The target is a DUF4864 domain-containing protein from Rhodospirillales.

Target sequence: MVGVIQKQLDAFQGDRAAEAFGYASPGIQQMFGTPDNFLAMVRQGYAPVYRPRSVDFRELVTREGRIVQKVLFVGPDGVPVIAEYFMQRQPDGSWRIDGCRLDRSGDESA

Starting nanobody, numbered sequentially along its chain: QVQLQESGGGLVQAGGSLRLSCAASGSDFEGFAMGWYRQAPGKQREFVAISKGGAYADAGSVKGRFTISRDNAKNTVYLQMNSLEPEDTAVYYCNVYRRSVLYWGQGTQVTVSA

Modelled complex:
């Protein structure tokens, strides 16, 4: 799971929209329509994920029956934020990212 | 068990405006992606706009003319359509992706006359 998230973050660094989009789940891909739409959304609303100054993988938890990888980001503005990556196992056993929620508080419940 | 109900469609002259609404029932949808697709006669359903969190994206053909917004307290997403053109004539479908499931509304007809 960490490896999938790391690969997507690397693809964002190179603006490789198709690669980054490929790590999203099929449902996310259908909602966002195209890799370019996906990258545009990440640039616009997920600056800490798009261009992190630091990345710190935190605990893996279960939330409402979903597997969640927490990641502490420091974005371009120097402000820490916790991201919750909702992970989905595919039929072939691989993992895809089925959602990402940003939490402004880096010390929330953790 | 999510149901989506679109409203606000109708007949409008070119250059006019409409505001579509889509109310989601069942559960809180804050944080989930909600959006709009459209299907013109004889064409495949195509992406129009998406909203997730504070971010959005839209199709190039509607860029600058359509604005997606949402009211999380009402579980409702909106599509403000300005400067409408005859080519915008279609059935507009609302959707939401929640907990690995993609839900669709039944659609609302928008007709733009010259």
């Amino acid at each position: 799971m960490v490896g999938v998230i790391q690969k997507q973050l690397d693809a964002f660094q190179g603006d490789r929209a198709a690669e980054a989009f490929g790590y999203a789940s099929p449902g996310i891909q259908q909602m966002f329509g195209t890799p370019d739409n996906f990258l545009a959304m990440v640039r616009q609303g997920y600056a800490p994920v798009y261009r992190p100054r630091s990345v710190d993988f935190r605990e893996l938890v279960t939330r409402e029956g979903r597997i969640v990888q927490k990641v502490l980001f420091v974005g371009p503005d120097g402000v820490p934020v916790i991201a919750e990556y909702f992970m989905q196992r595919q039929p072939d056993g691989s993992w895809r990212i089925d959602g990402c929620r940003l939490d402004r508080s880096g010390d929330e419940s953790a | 068990q999510v149901q989506l109900q679109e409203s606000g469609g109708g007949l409008v002259q070119a250059g006019g405006s409409l505001r579509l609404s889509c109310a989601a029932s069942g559960s809180d949808f804050e944080g989930f992606a909600m959006g709009w697709y459209r299907q013109a006669p004889g064409k495949q359903r195509e992406f129009v706009a998406i909203s997730k969190g504070g971010a959005y994206a839209d199709a190039g053909s509607v860029k600058g003319r359509f604005t997606i917004s949402r009211d999380n307290a009402k579980n409702t997403v909106y599509l403000q359509m300005n400067s409408l053109e005859p080519e915008d004539t279609a059935v507009y479908y609302c959707n939401v992706y929640r907990r690995s499931v993609l839900y669709w509304g039944q659609g609302t007809q928008v007709t733009v006359s010259a």

However plausible they seem, the structures and binding effects described here are computed, not measured.

Round 1 makes A33→L in the binder's CDR1, where alanine only grazes target M31. The result is a predicted gain, and the variant becomes the template, the design on which further substitutions are made. Leucine lies against target M31, F32 and M41, probably filling hydrophobic space that alanine leaves empty. Among the accompanying shifts, binder Y37 gains a hydrogen bond to the target M31 backbone, while binder K52 loses one to target Y46.

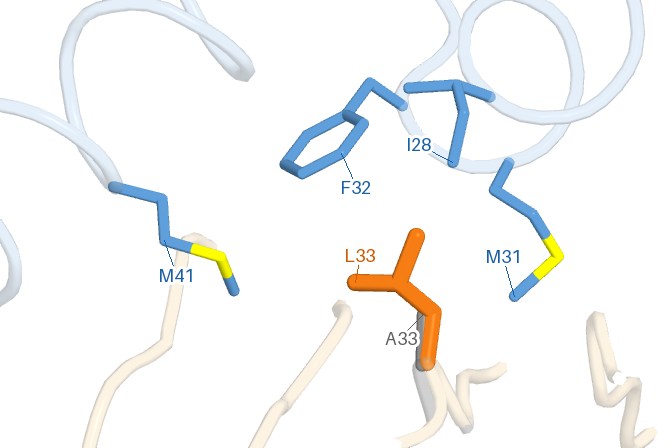
A33→L beside target I28, M31, F32 and M41, with the old side chain gray, the new one orange and target residues blue. Throughout, dashed lines are the polar contacts of just the one model drawn; only those that persist from model to model count as bonds in the text.

Round 2 tries K52→L in CDR2. The lysine touches target M41 and hydrogen-bonds to the backbone of target C100. The substitution is predicted to be neutral, so the template stays. Leucine gives up the bond but contacts target Y46 as well as M41, which may be an even trade.

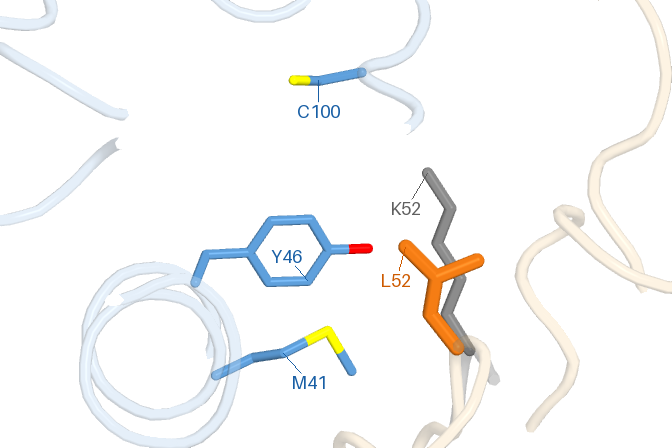
K52→L with target M41, Y46 and C100.

In round 3, A55→S replaces a CDR2 alanine that rests against target M41 and Y46. The modelled interaction gets weaker, and alanine is retained. Serine keeps only the M41 contact, and binder Y37 loses its bond to the target M31 backbone. A hydroxyl with no evident partner probably suits this largely nonpolar spot poorly.

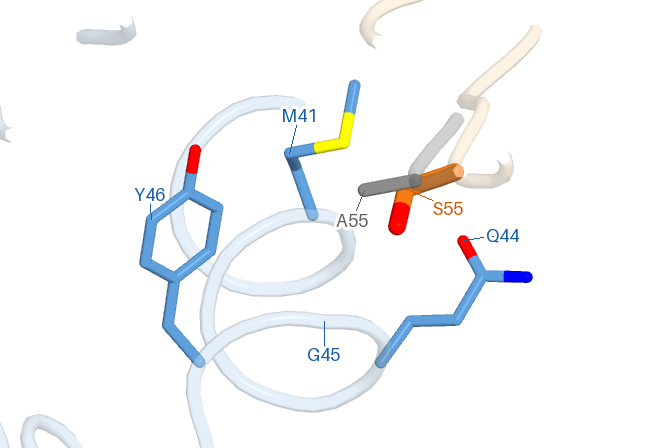
A55→S with target M41, Q44, G45 and Y46.

Round 4 introduces L102→K in CDR3, where leucine lies against target Q30 and M31. This brings a large predicted loss and is dropped. Lysine still touches M31 and even hydrogen-bonds to Q30, but that bond probably cannot repay the cost of drawing a charge out of water and placing it beside a methionine.

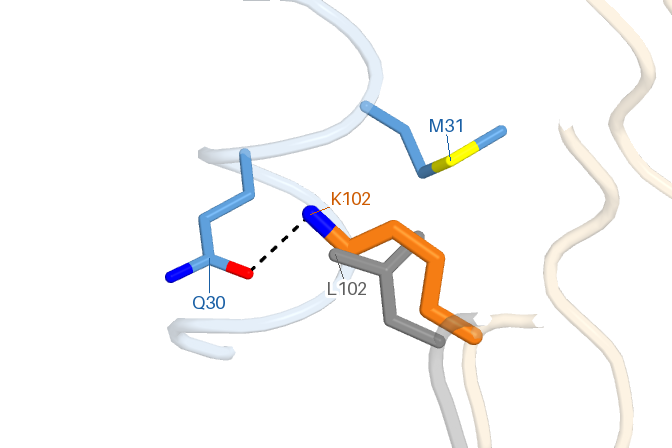
L102→K with target Q30 and M31.

Round 5 makes L102→I, replacing the same leucine beside target Q30 and M31. The variant ranks better, and I102 joins L33 in the template. Isoleucine has the same partners, so the contacts alone do not explain the gain. It may be that branching closer to the backbone gives a better fit while keeping the site hydrophobic.

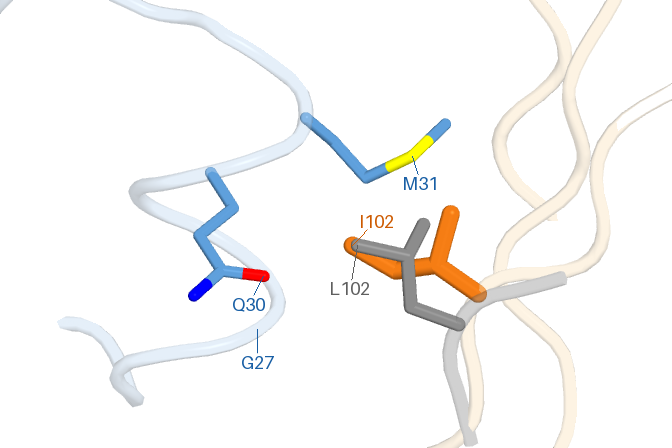
L102→I with target G27, Q30 and M31.

Round 6 combines G35→D/G54→N/Y56→N. G35 in CDR1 has no consistent target contact. In CDR2, G54 brushes target Q44, while Y56 lies against Q44 and hydrogen-bonds to it through its own backbone. The combination is predicted to be strongly deleterious and is discarded. The variant cannot be placed reliably on the target, so its contacts are unknown. Losing the aromatic ring, crowding a glycine site or burying a charge could each contribute.

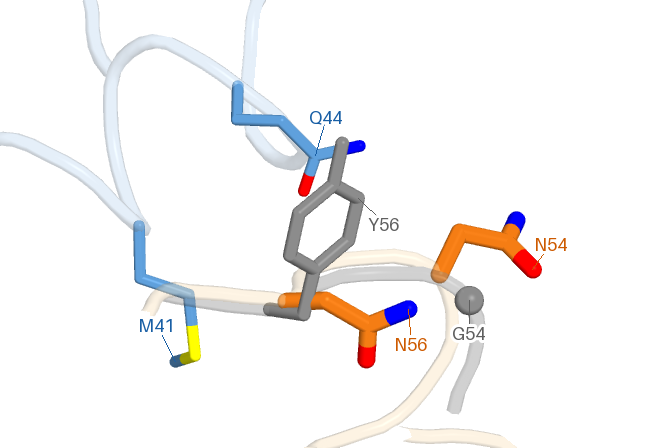
Y56→N and G54→N, with the variant laid onto the template's pose, near target M41 and Q44.

Round 7 tests A55→L, at an alanine that now touches target M41, G45 and Y46. It ranks worse, leaving the template unchanged. Leucine keeps those partners and adds target Q44, and binder K52 bonds to Y46 again. However, binder L33 parts from M41, binder Y56 no longer rests against Q44, and binder Y37 loses its bond to target M31. The extra bulk seems to unsettle neighbouring contacts.

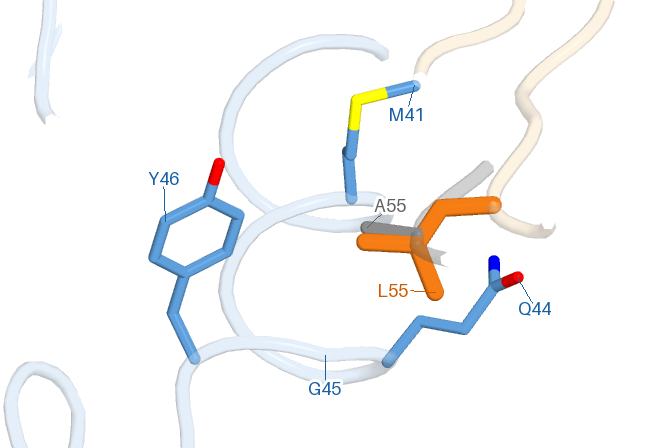
A55→L with target M41, Q44, G45 and Y46.

In round 8, K52→R exchanges the lysine that touches target M41 and bonds to the target C100 backbone. The modelled interaction is essentially unchanged, and lysine stays. Arginine preserves the bond and leans against target R101 instead of M41. Taken with leucine, this suggests a position that accepts quite different side chains.

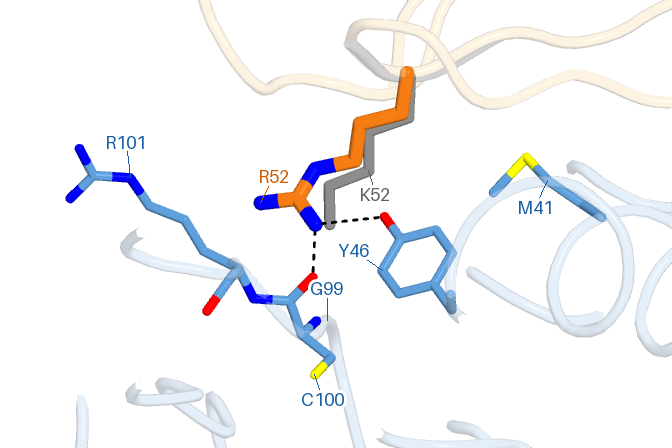
K52→R with target M41, Y46, C100 and R101.

Round 9 makes K52→D/D58→Y/V96→L. Binder K52 contacts target M41 and the C100 backbone, whereas D58 in CDR2 and V96 in CDR3 only skim target N37 and M31, respectively. Together the substitutions are predicted to be beneficial, and all three enter the template. D52 keeps the M41 contact and hydrogen-bonds to target Y46 in place of C100. Y58 and L96 remain marginal, and binder L33 loses its contact with M31. The new bond is a possible cause, but no substitution can be credited alone.

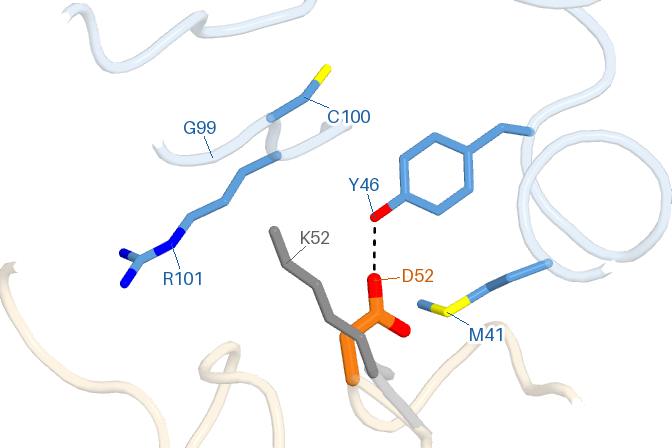
K52→D with target M41, Y46, C100 and R101.

Round 10 applies L33→M/Y58→N/L96→V. Binder L33 sits against target F32 and M41, while Y58 and L96 have only glancing contact with target N37 and M31. A predicted loss follows, and none is kept. Methionine holds on to F32 but trades M41 for target I28, and the other two positions stay peripheral. Leucine may fit this patch better, although indirect effects from positions 58 and 96 could also be responsible.

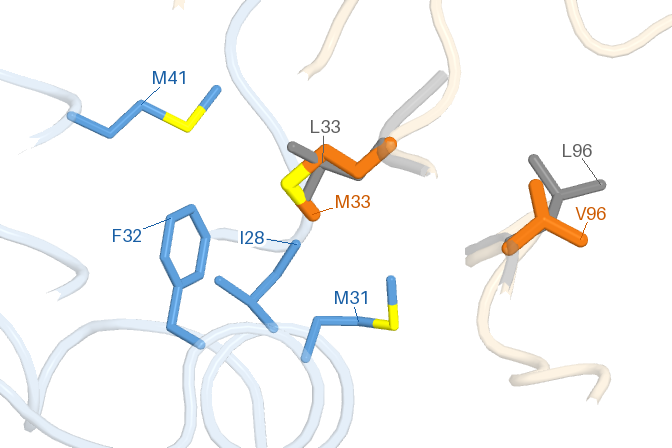
L33→M and L96→V with target I28, M31, F32 and M41.

Round 11 turns to Y97→F in CDR3. The tyrosine contacts target G27, I28, M31 and D98, and hydrogen-bonds to D98. The variant ranks about the same, so tyrosine remains. Phenylalanine loses the bond but keeps all the packing, and binder I102 gains a contact with G27. The ring therefore appears to matter more than its hydroxyl.

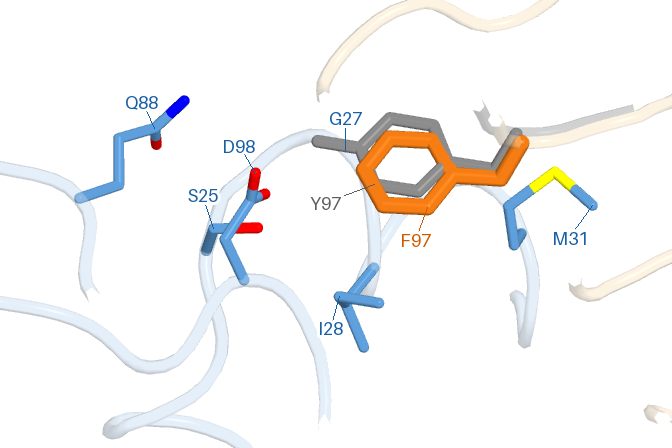
Y97→F among target residues including G27, I28, M31 and D98.

Round 12 combines A57→H/N95→I/L96→F. A57 in CDR2 rests against target A40 and M41, and in CDR3, N95 contacts target M31 while L96 hardly reaches it. The modelled interaction gets much weaker, and the set is rejected. Histidine adds packing and a hydrogen bond with target N37, while I95 and F96 meet M31 much as before. Elsewhere, binder L33 and F47 lose target M41 and F32, respectively, binder Y37 loses its bond to the target G33 backbone, and binder R99 comes close to the likewise positive target R66. Added bulk may shift the binder, though the cause cannot be assigned to one substitution.

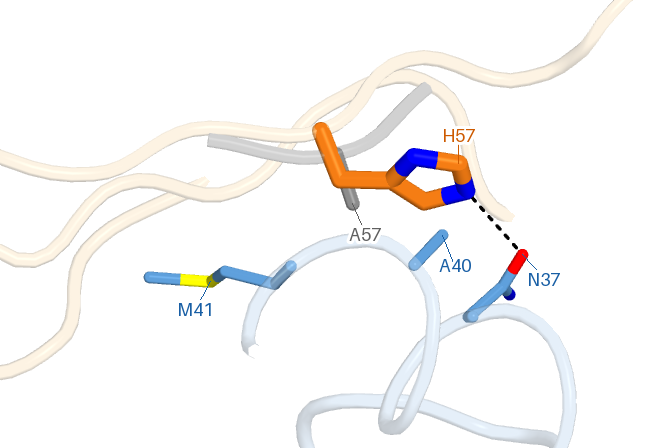
A57→H with target N37, A40 and M41.

In round 13, G54→D alters the CDR2 glycine that brushes target Q44. There is no clear predicted gain or loss, and the template keeps glycine. Aspartate makes equally slight contact, suggesting that its charge stays in water at the edge of the interface.

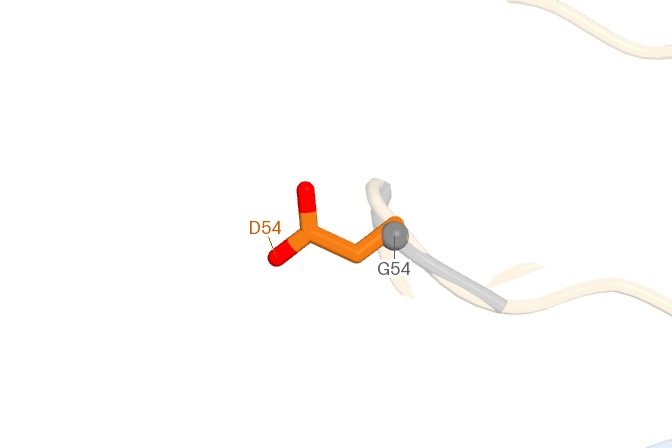
G54→D, with no target residue near enough to be drawn.

Round 14 reverses a CDR3 charge with R99→D, where arginine forms a salt bridge with target E64. The reversal is predicted to be neutral and is not carried forward. The bridge disappears, and aspartate only just reaches target R66. Salt bridges exposed to water often contribute little, which may be the case here.

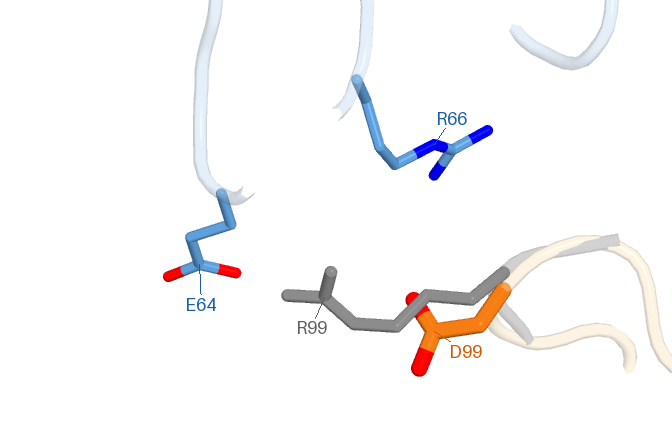
R99→D with target E64 and R66.

Round 15 makes G35→M in CDR1, where glycine now has faint contact with target M31. The variant ranks far worse and is set aside. Methionine does settle against M31, and binder R45, I50 and A57 gain contacts. Yet binder Y37 loses its bonds to the backbone of target Q30 and M31, and binder L33 loses target M41. A long side chain here probably acts as a wedge, creating contacts at the expense of better ones.

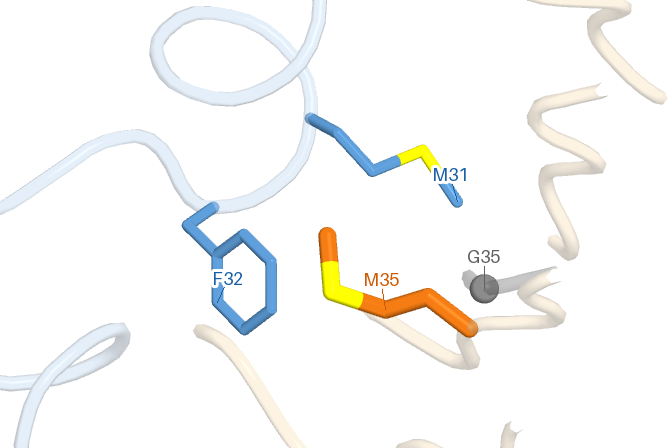
G35→M with target M31 and F32.

Round 16 tries L33→D, replacing the leucine that lies against target F32 and M41. This is predicted to be deleterious, so leucine stays. Aspartate only skims target I28, M31, F32 and M41, and binder Y37 loses its bond to the M31 backbone. A short, charged side chain presumably neither fills this hydrophobic patch nor finds a partner there.

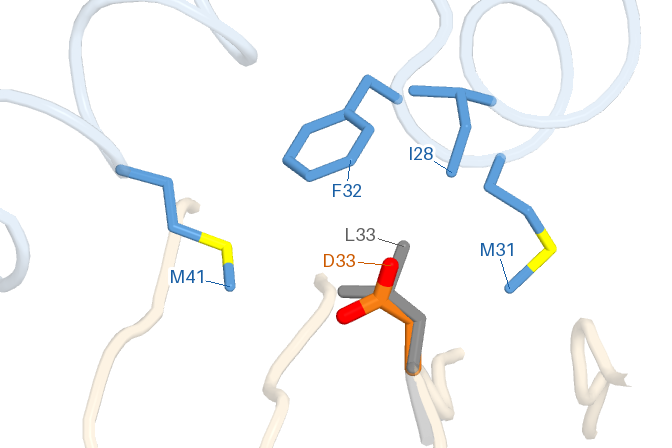
L33→D with target I28, M31, F32 and M41.

The best design overall is the template from round 9, carrying A33→L/K52→D/D58→Y/V96→L/L102→I. It ranks far better than the starting nanobody, and its interface is predicted with confidence.

Final sequence: QVQLQESGGGLVQAGGSLRLSCAASGSDFEGFLMGWYRQAPGKQREFVAISDGGAYAYAGSVKGRFTISRDNAKNTVYLQMNSLEPEDTAVYYCNLYRRSVIYWGQGTQVTVSA

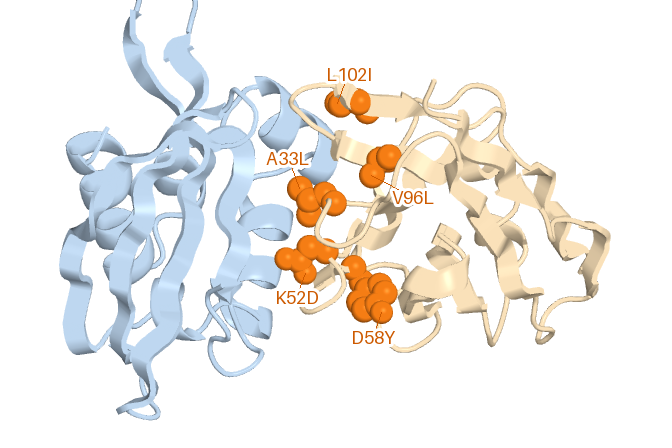
The whole final complex, with the target pale blue, the binder pale orange and side chains that differ from the start as orange spheres.

The predictions favor a binder that covers target M31, F32 and M41 with well-fitted hydrophobic side chains. Among those tried, that means leucine at binder position 33, isoleucine at 102, a small alanine at 55, and either tyrosine or phenylalanine at 97. Binder F47, I50, A57 and N95 complete this surface. Around it, the binder's framework Y37 hydrogen-bonds to the backbone of target Q30, M31 and G33, binder Y56 engages target Q44, and binder S100 bonds to target Q88 and D98. Binder D52, Y58 and L96 are favored as a group, while the single substitutions tried at 52, 54 and 99 make little difference.

The predictions argue against aspartate at binder position 33, lysine at 102, a polar or larger residue at 55, and bulk in place of G35. Above all, they disfavor adding contacts at the cost of the bonds between binder Y37 and the target backbone or the fit of binder L33 against target M41.